# Editing an antibody Fv against a bacterial DUF7718 domain-containing protein

The target, a bacterial DUF7718 domain-containing protein or possibly one domain of it: MGEKFWIQDFETGLDRLRVHFISDHGQIKAIFVIQYEAYIDGKWRPIIRFDEAHGFFHKDIMSPSGEKEKIAKSESDKGLALTQAIEDIKNQWRSYRQRYEDKYYGNK

The starting Fv: VH: QVELVQSGAEVKKPGESLKISCKGSGYTSPLDFIGWVRQAPGKGLEWMGEILPVISFIEYSPSFQGQVTISADKSISTAYLQWSSLKASDTAMYYCARSDISVIAYDYWGQGTLVTVSS VL: DIALTQPASVSGSPGQSITISCTGTSSDVRLYNQISWYQQHPGKAPKLMIYEASTRPSGVSNRFSGSKSGNTASLTISGLQAEDEADYYCSSYVNSEEIWVFGGGTKLTVL

Co-folded model of the target and the binder:
Amino acid sequence: MGEKFWIQDFETGLDRLRVHFISDHGQIKAIFVIQYEAYIDGKWRPIIRFDEAHGFFHKDIMSPSGEKEKIAKSESDKGLALTQAIEDIKNQWRSYRQRYEDKYYGNK
Amino acid sequence: QVELVQSGAEVKKPGESLKISCKGSGYTSPLDFIGWVRQAPGKGLEWMGEILPVISFIEYSPSFQGQVTISADKSISTAYLQWSSLKASDTAMYYCARSDISVIAYDYWGQGTLVTVSS
Amino acid sequence: DIALTQPASVSGSPGQSITISCTGTSSDVRLYNQISWYQQHPGKAPKLMIYEASTRPSGVSNRFSGSKSGNTASLTISGLQAEDEADYYCSSYVNSEEIWVFGGGTKLTVL
């Protein structure tokens, strides 16, 4: 089995994508993590995470409180699931960051 | 059948710019990395960098960082390798190659583009 | 200092088996199973012979096999034939640096 992981820094320098998976015989065997991280208040913070914890592929929407909204993903093809997760983050990371920051700094 | 077709051989002078291309056809995946590999005359293979076009993720070998630009145009399934100012030491064969993200190896290779830079 | 070290040359007679070694300086070779092997005939593009240390792509002869032990990967060619005379390169994705590395190459001569 092969294993590949990398971090893509976004052009802001304050946002990044983390990817980590295992392949076997030319197929995705497991997705350890696909995560959008943002640099907020002196720390890199997980904002959106896809993984297969608990035996199924799911998306976690993180909150500053430590609460998570967990969304099960129905796609059974792991290659396609990986693609969809990366595209979700690529297309929406600014919105995810704004939502997290609104909670972090408190709307008054 | 996956196929990678590279642009033709180039004869250039030092200081000139150059952009060479690698066009993919056949079954492709949004998660295909396209890598560039240099082979100087009589020498071994040197990895220059790769691009994942779906998210414009580019990684360079430290030896080539700042020396070349890797880019892609997803709409025509084409990757590019570009120099702003060629040197005689850039004389080499340049290959593009595809890595399906799930294979983690370069399983398809272009035919190569010979670049000759002579003063 | 990340490198894959191969012997510069190996030779064998038709019908024999030969083995080409590839030793990594990074622990990535030991930890991860993403060593690949490429065959290159003169004037031709490289061809993938082995990936994931030991997996043959479709269309590659079963005379080619790969293995890995510790930081050393090996390509074995059994039933050596004249057409096997070529340069052979190992390569690995190095997760710690997010780059690919190629070995220096091994010239196989069939005597």

Numbering is sequential along each chain and follows no antibody scheme. Antibody residues are labelled heavy or light, and all others belong to the target.

The site covers the target's N-terminus and first strand (M1 to Q8), a strand and loop region from F21 to I28, and a helical face formed by L82, T83, I86, E87 and K90. All structures and outcomes here are predicted, and none is measured. Each mutant is compared with the reference, meaning the best design so far.

## Heavy S102H

Heavy S102, in CDR-H3, hydrogen-bonds to the backbone of target G26, bonds through its own backbone to S23, and lies against Q27 and I28. With histidine here, the mutant ranks worse. It has no reliable predicted pose, but a ring may be too bulky so close to the target loop.

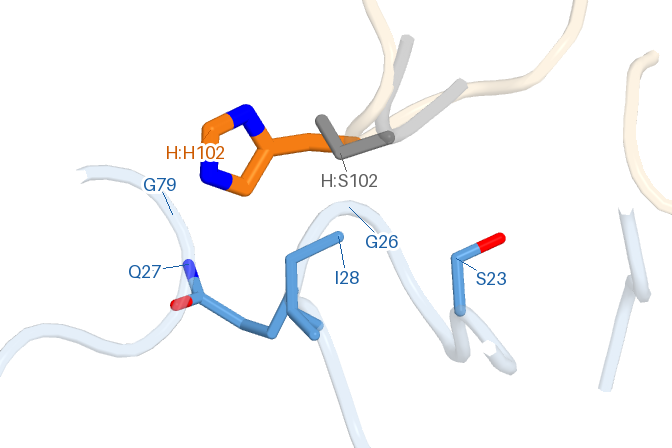
Heavy S102H near target S23, G26, Q27 and I28, with the old side chain gray, the new one orange and target residues blue. Dashes in these pictures mark polar contacts in a single prediction; the discussion ignores those that don't recur across predictions.

## Light Y51E

This edit puts glutamate in place of a framework tyrosine that only grazes target H25 and G26. The mutant ranks far lower, and its placement is uncertain. Such faint contacts hardly explain the drop. Possibly another acid is unwelcome beside light E52, which already sits near target D24.

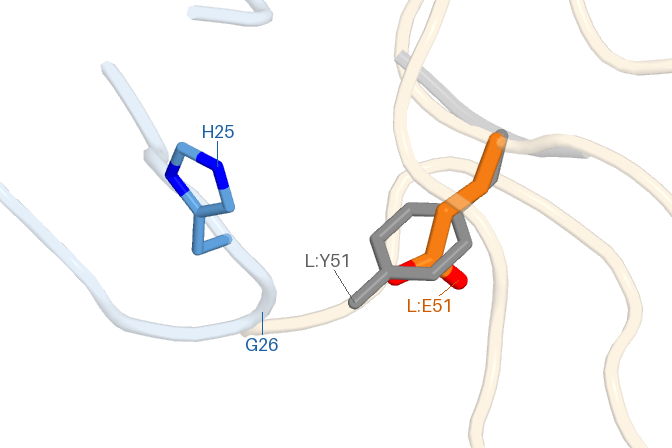
Light Y51E, overlaid on the reference pose, beside target H25 and G26.

## Light N95K

In CDR-L3, light N95 hydrogen-bonds to the backbone of target E3 and F5 and rests against F5. Lysine ranks worse and yields no dependable pose. A short amide can both donate and accept hydrogen bonds along a strand, an arrangement that a long, charged side chain probably cannot reproduce.

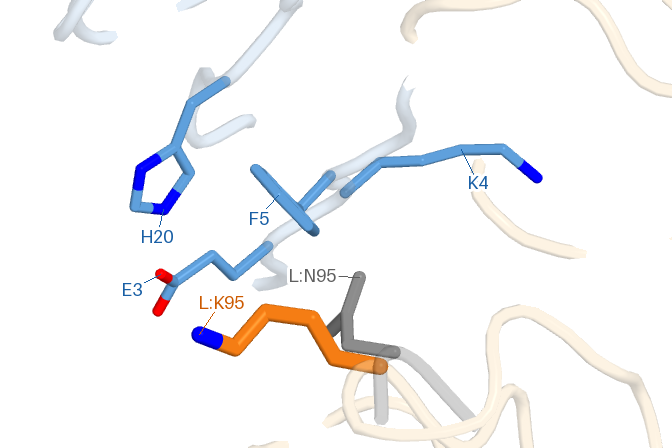
Light N95K with target E3, K4, F5 and H20.

## Heavy F57L

The ring of heavy F57, in CDR-H2, lies against target W6 and Q8. Swapping it for leucine lowers the ranking, so the starting design is still the reference. The model is too uncertain to show new contacts, though losing a flat aromatic face beside tryptophan is a plausible cost.

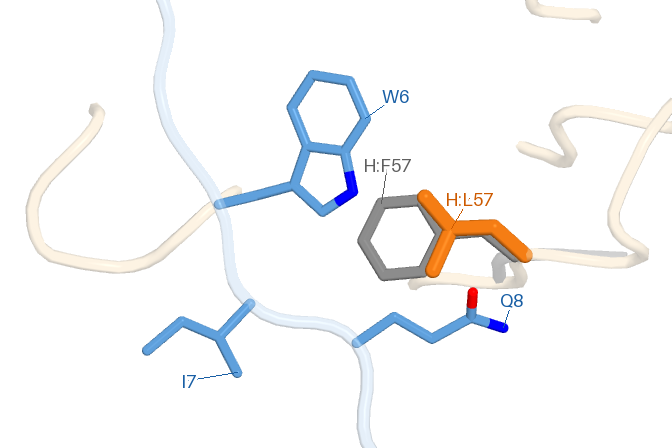
Heavy F57L beside target W6, I7 and Q8.

## Light E98Q

Light E98, in CDR-L3, touches target W6 and hydrogen-bonds to the backbone of I7. The glutamine mutant ranks far better and becomes the reference.

Glutamine makes the same contacts, while heavy I104 loses touch with target E3 and light N33 with M1, so the contacts do not explain the gain. A neutral amide may be easier to shield from water than a carboxylate, and it can also donate a hydrogen bond.

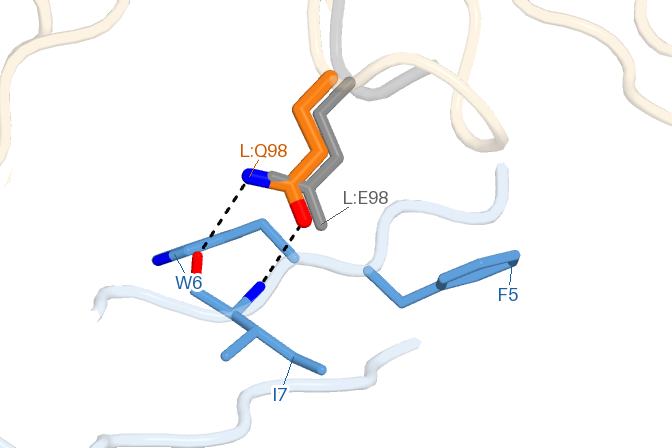
Light E98Q alongside target F5, W6 and I7.

## Light N33T

In the new reference, light N33 of CDR-L1 only brushes target M1 and G2. Threonine ranks about the same and is not kept. It hydrogen-bonds to the M1 backbone, and other contacts appear, including light R30 with target E3. However, light Y32 leaves E3 and F5, and heavy L31 leaves L82, so gains and losses may cancel.

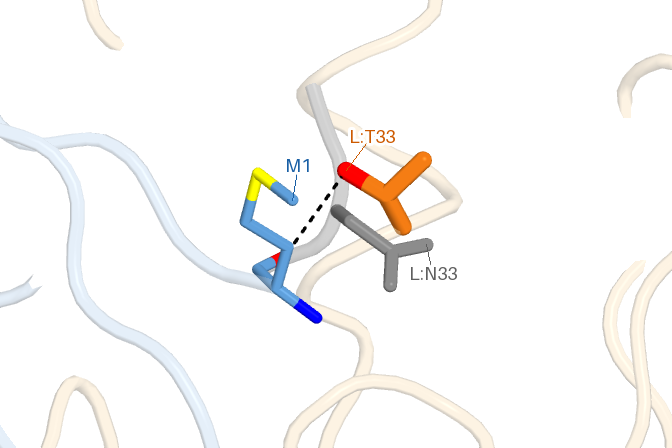
Light N33T next to target M1.

## Light T55I

Light T55 sits in CDR-L2 against target H25. The ranking is essentially unchanged with isoleucine, and threonine stays. Isoleucine also touches H25, while light Y51 gains a bond to the H25 backbone and light N95 reaches K4. The position seems to accept either branched side chain.

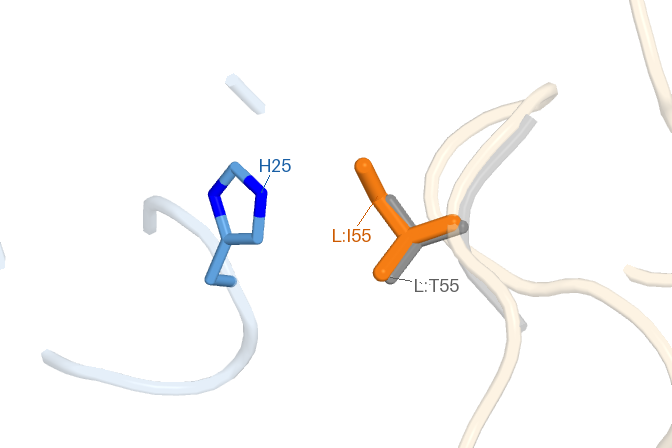
Light T55I next to target H25.

## Heavy V54F

Heavy V54, in CDR-H2, meets the target helix at E87 in the reference. Phenylalanine ranks higher and is carried forward. It covers I86 as well as E87, and its backbone hydrogen-bonds to K90. Elsewhere, light N95 picks up target K4. A larger hydrophobic side chain probably fills the space along the helix more fully.

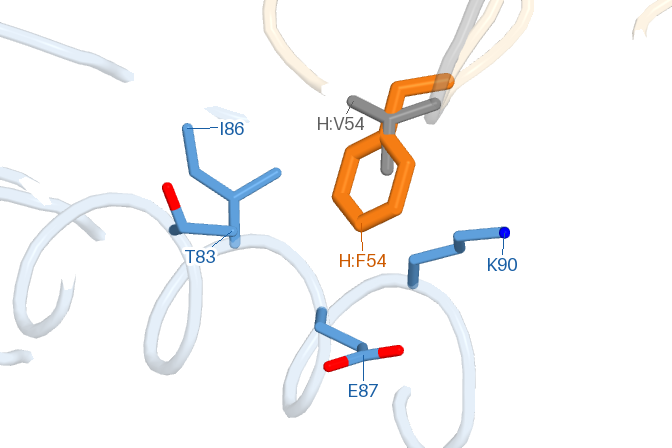
Heavy V54F with target T83, I86, E87 and K90.

## Heavy S102D

Heavy S102 still bonds to the backbone of target G26 and contacts Q27 and I28. Aspartate ranks far worse, leaving no trustworthy pose. A charge pressed against this loop, with target D24 nearby, may be costly. Taken with the histidine mutant, this suggests a need for something small and neutral.

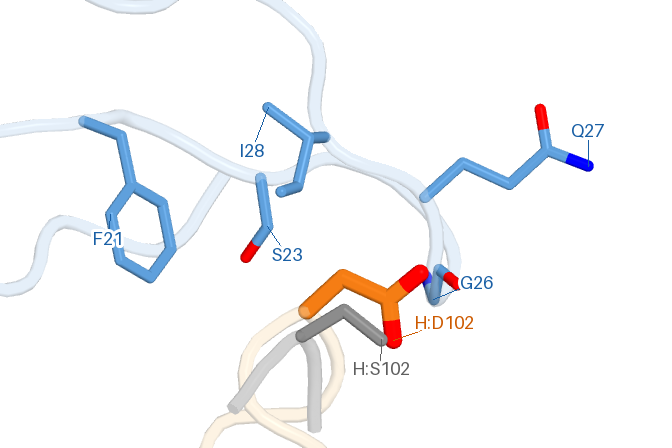
Heavy S102D among target F21, S23, G26, Q27 and I28.

## Heavy F54L

Here leucine replaces the phenylalanine that contacts target I86 and E87 and bonds through its backbone to K90. The two rank about level, so the reference keeps phenylalanine. Leucine touches only E87, as valine does. The I86 and K90 contacts therefore seem not to explain the earlier gain, and hydrophobic bulk may matter more than the ring.

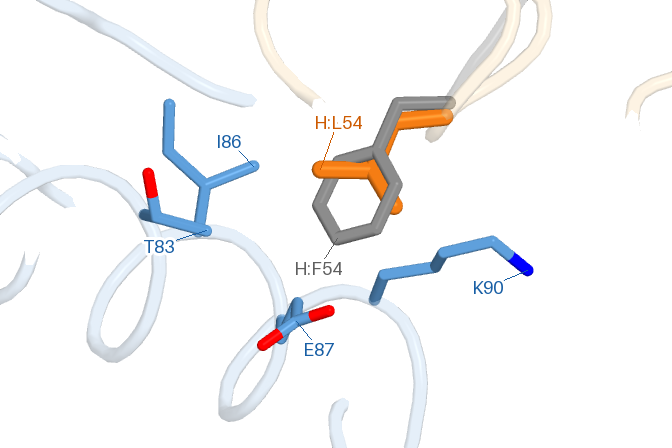
Heavy F54L facing target T83, I86, E87 and K90.

## Light Q98Y

Light Q98 lies against target W6 and I7 and hydrogen-bonds to the I7 backbone. The tyrosine mutant ranks lower. It touches both residues but loses the bond, and a new salt bridge from heavy E50 to target K4 does not make up the difference. Of the three residues tried here, only glutamine is both neutral and bonded to the strand, which may be its advantage.

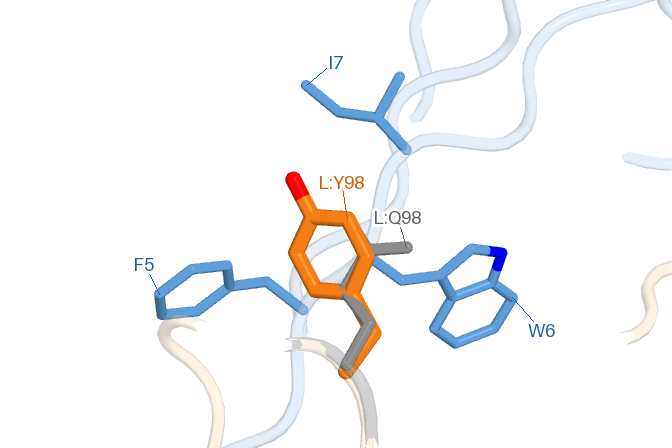
Light Q98Y alongside target F5, W6 and I7.

## Heavy F57I

Heavy F57, still against target W6 and Q8, now becomes isoleucine. This ranks worse than the reference. Isoleucine reaches only Q8, and nearby heavy I55 loses both its packing and its backbone hydrogen bond there. The ring likely covers W6 while helping to seat the rest of CDR-H2.

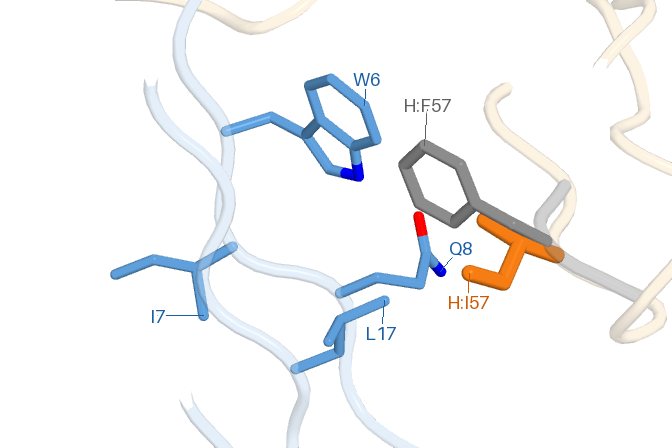
Heavy F57I with target W6, I7, Q8 and L17.

## Heavy I104A

In CDR-H3, heavy I104 rests on target G2 and K4. Trimming it to alanine gives a lower ranking. Alanine makes no consistent target contact, and heavy V103 loses G26. Light Y32, N33 and Q34 gain contacts with the target's N-terminus, but these apparently cannot replace the missing hydrophobic bulk.

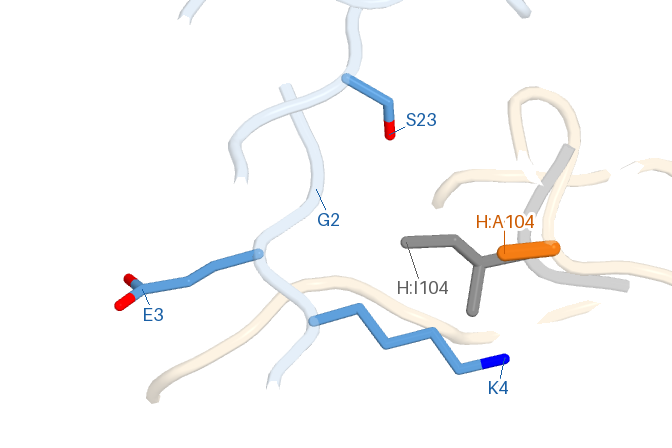
Heavy I104A near target G2, E3, K4 and S23.

## Heavy F57Y

This edit adds a hydroxyl to the ring that contacts target W6 and Q8. The mutant ranks worse. Tyrosine keeps both contacts, but heavy I55 loses target I86, heavy I101 loses W6 and heavy I104 loses K4. Some contacts form too, including the salt bridge from heavy E50 to K4. Making room for the hydroxyl may disturb the surrounding packing.

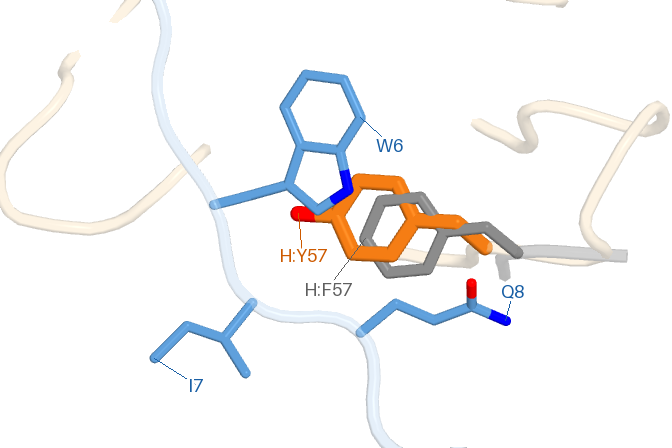
Heavy F57Y beside target W6, I7 and Q8.

## Light Y93W

Light Y93, in CDR-L3, leans on target K4. Tryptophan ranks lower than tyrosine. It still touches K4 and nothing else changes in the contacts, so they offer no explanation. The larger ring may simply fit less comfortably.

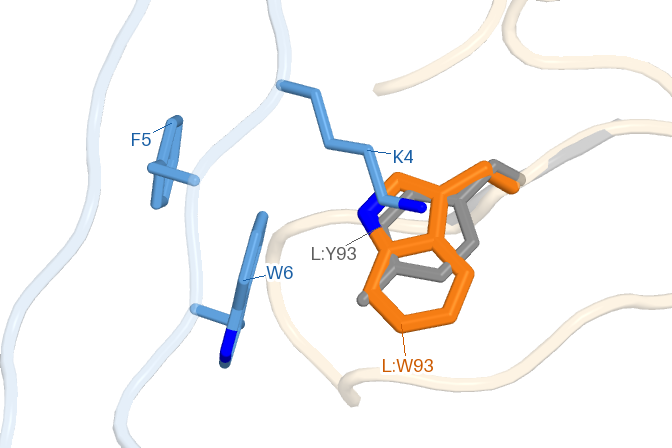
Light Y93W with target K4, F5 and W6.

## Light Q34N

Light Q34, in CDR-L1, hydrogen-bonds to the backbone of target E3. Shortened to asparagine, it ranks better, and this mutant becomes the reference. The bond remains, heavy I104 regains E3, and light Y51 bonds to the backbone of target H25. The shorter amide may let neighbouring residues settle closer to the target.

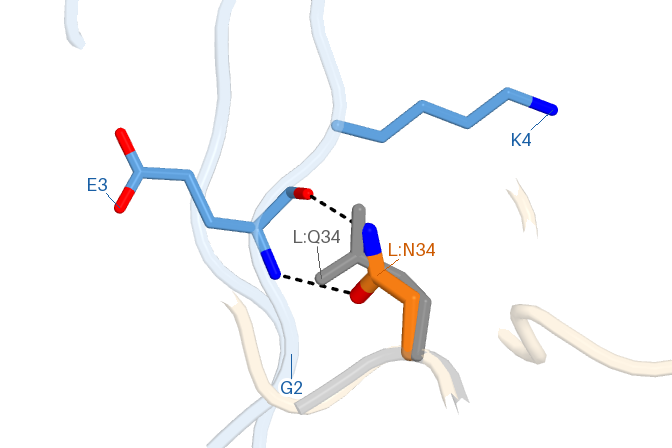
Light Q34N near target G2, E3 and K4.

## The final design: light E98Q, heavy V54F and light Q34N

The best design carries these three edits, ranks far better than the start and has a confidently predicted interface.

Its sequence: VH: QVELVQSGAEVKKPGESLKISCKGSGYTSPLDFIGWVRQAPGKGLEWMGEILPFISFIEYSPSFQGQVTISADKSISTAYLQWSSLKASDTAMYYCARSDISVIAYDYWGQGTLVTVSS VL: DIALTQPASVSGSPGQSITISCTGTSSDVRLYNNISWYQQHPGKAPKLMIYEASTRPSGVSNRFSGSKSGNTASLTISGLQAEDEADYYCSSYVNSEQIWVFGGGTKLTVL

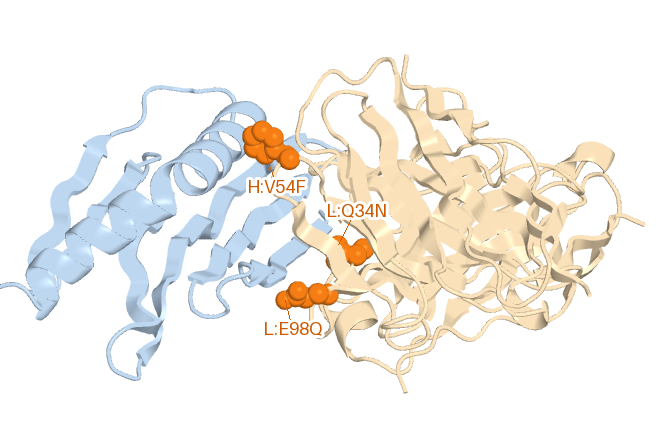
The final complex, with the target pale blue, the antibody pale orange, and light E98Q, heavy V54F and light Q34N as orange spheres.

## What this target wants from a binder

Along the target's first strand, the predictions favor neutral amides that hydrogen-bond to the backbone: light N34 to E3, light N95 to E3 and F5, and light Q98 to I7. Charge and length both appear to matter, even when the bonding partner stays the same.

They also favor well-fitted packing over that strand. Heavy F57, on target W6 and Q8, outranks leucine, isoleucine and tyrosine. Heavy I104 seems to need its bulk over G2 to K4, and light Y93 suits K4 better than tryptophan does. Heavy I55 and I101 link the strand to the helix, though neither is tested by an edit. Against the helix, heavy position 54 does well with a large hydrophobe, either phenylalanine or leucine.

Around target D24 to I28, the predictions favor keeping small, neutral heavy S102 and the framework residue light Y51. Avoid acids at those two positions above all, since they give the largest drops. Histidine at heavy 102, lysine at light 95, and glutamate or tyrosine at light 98 are also disfavored.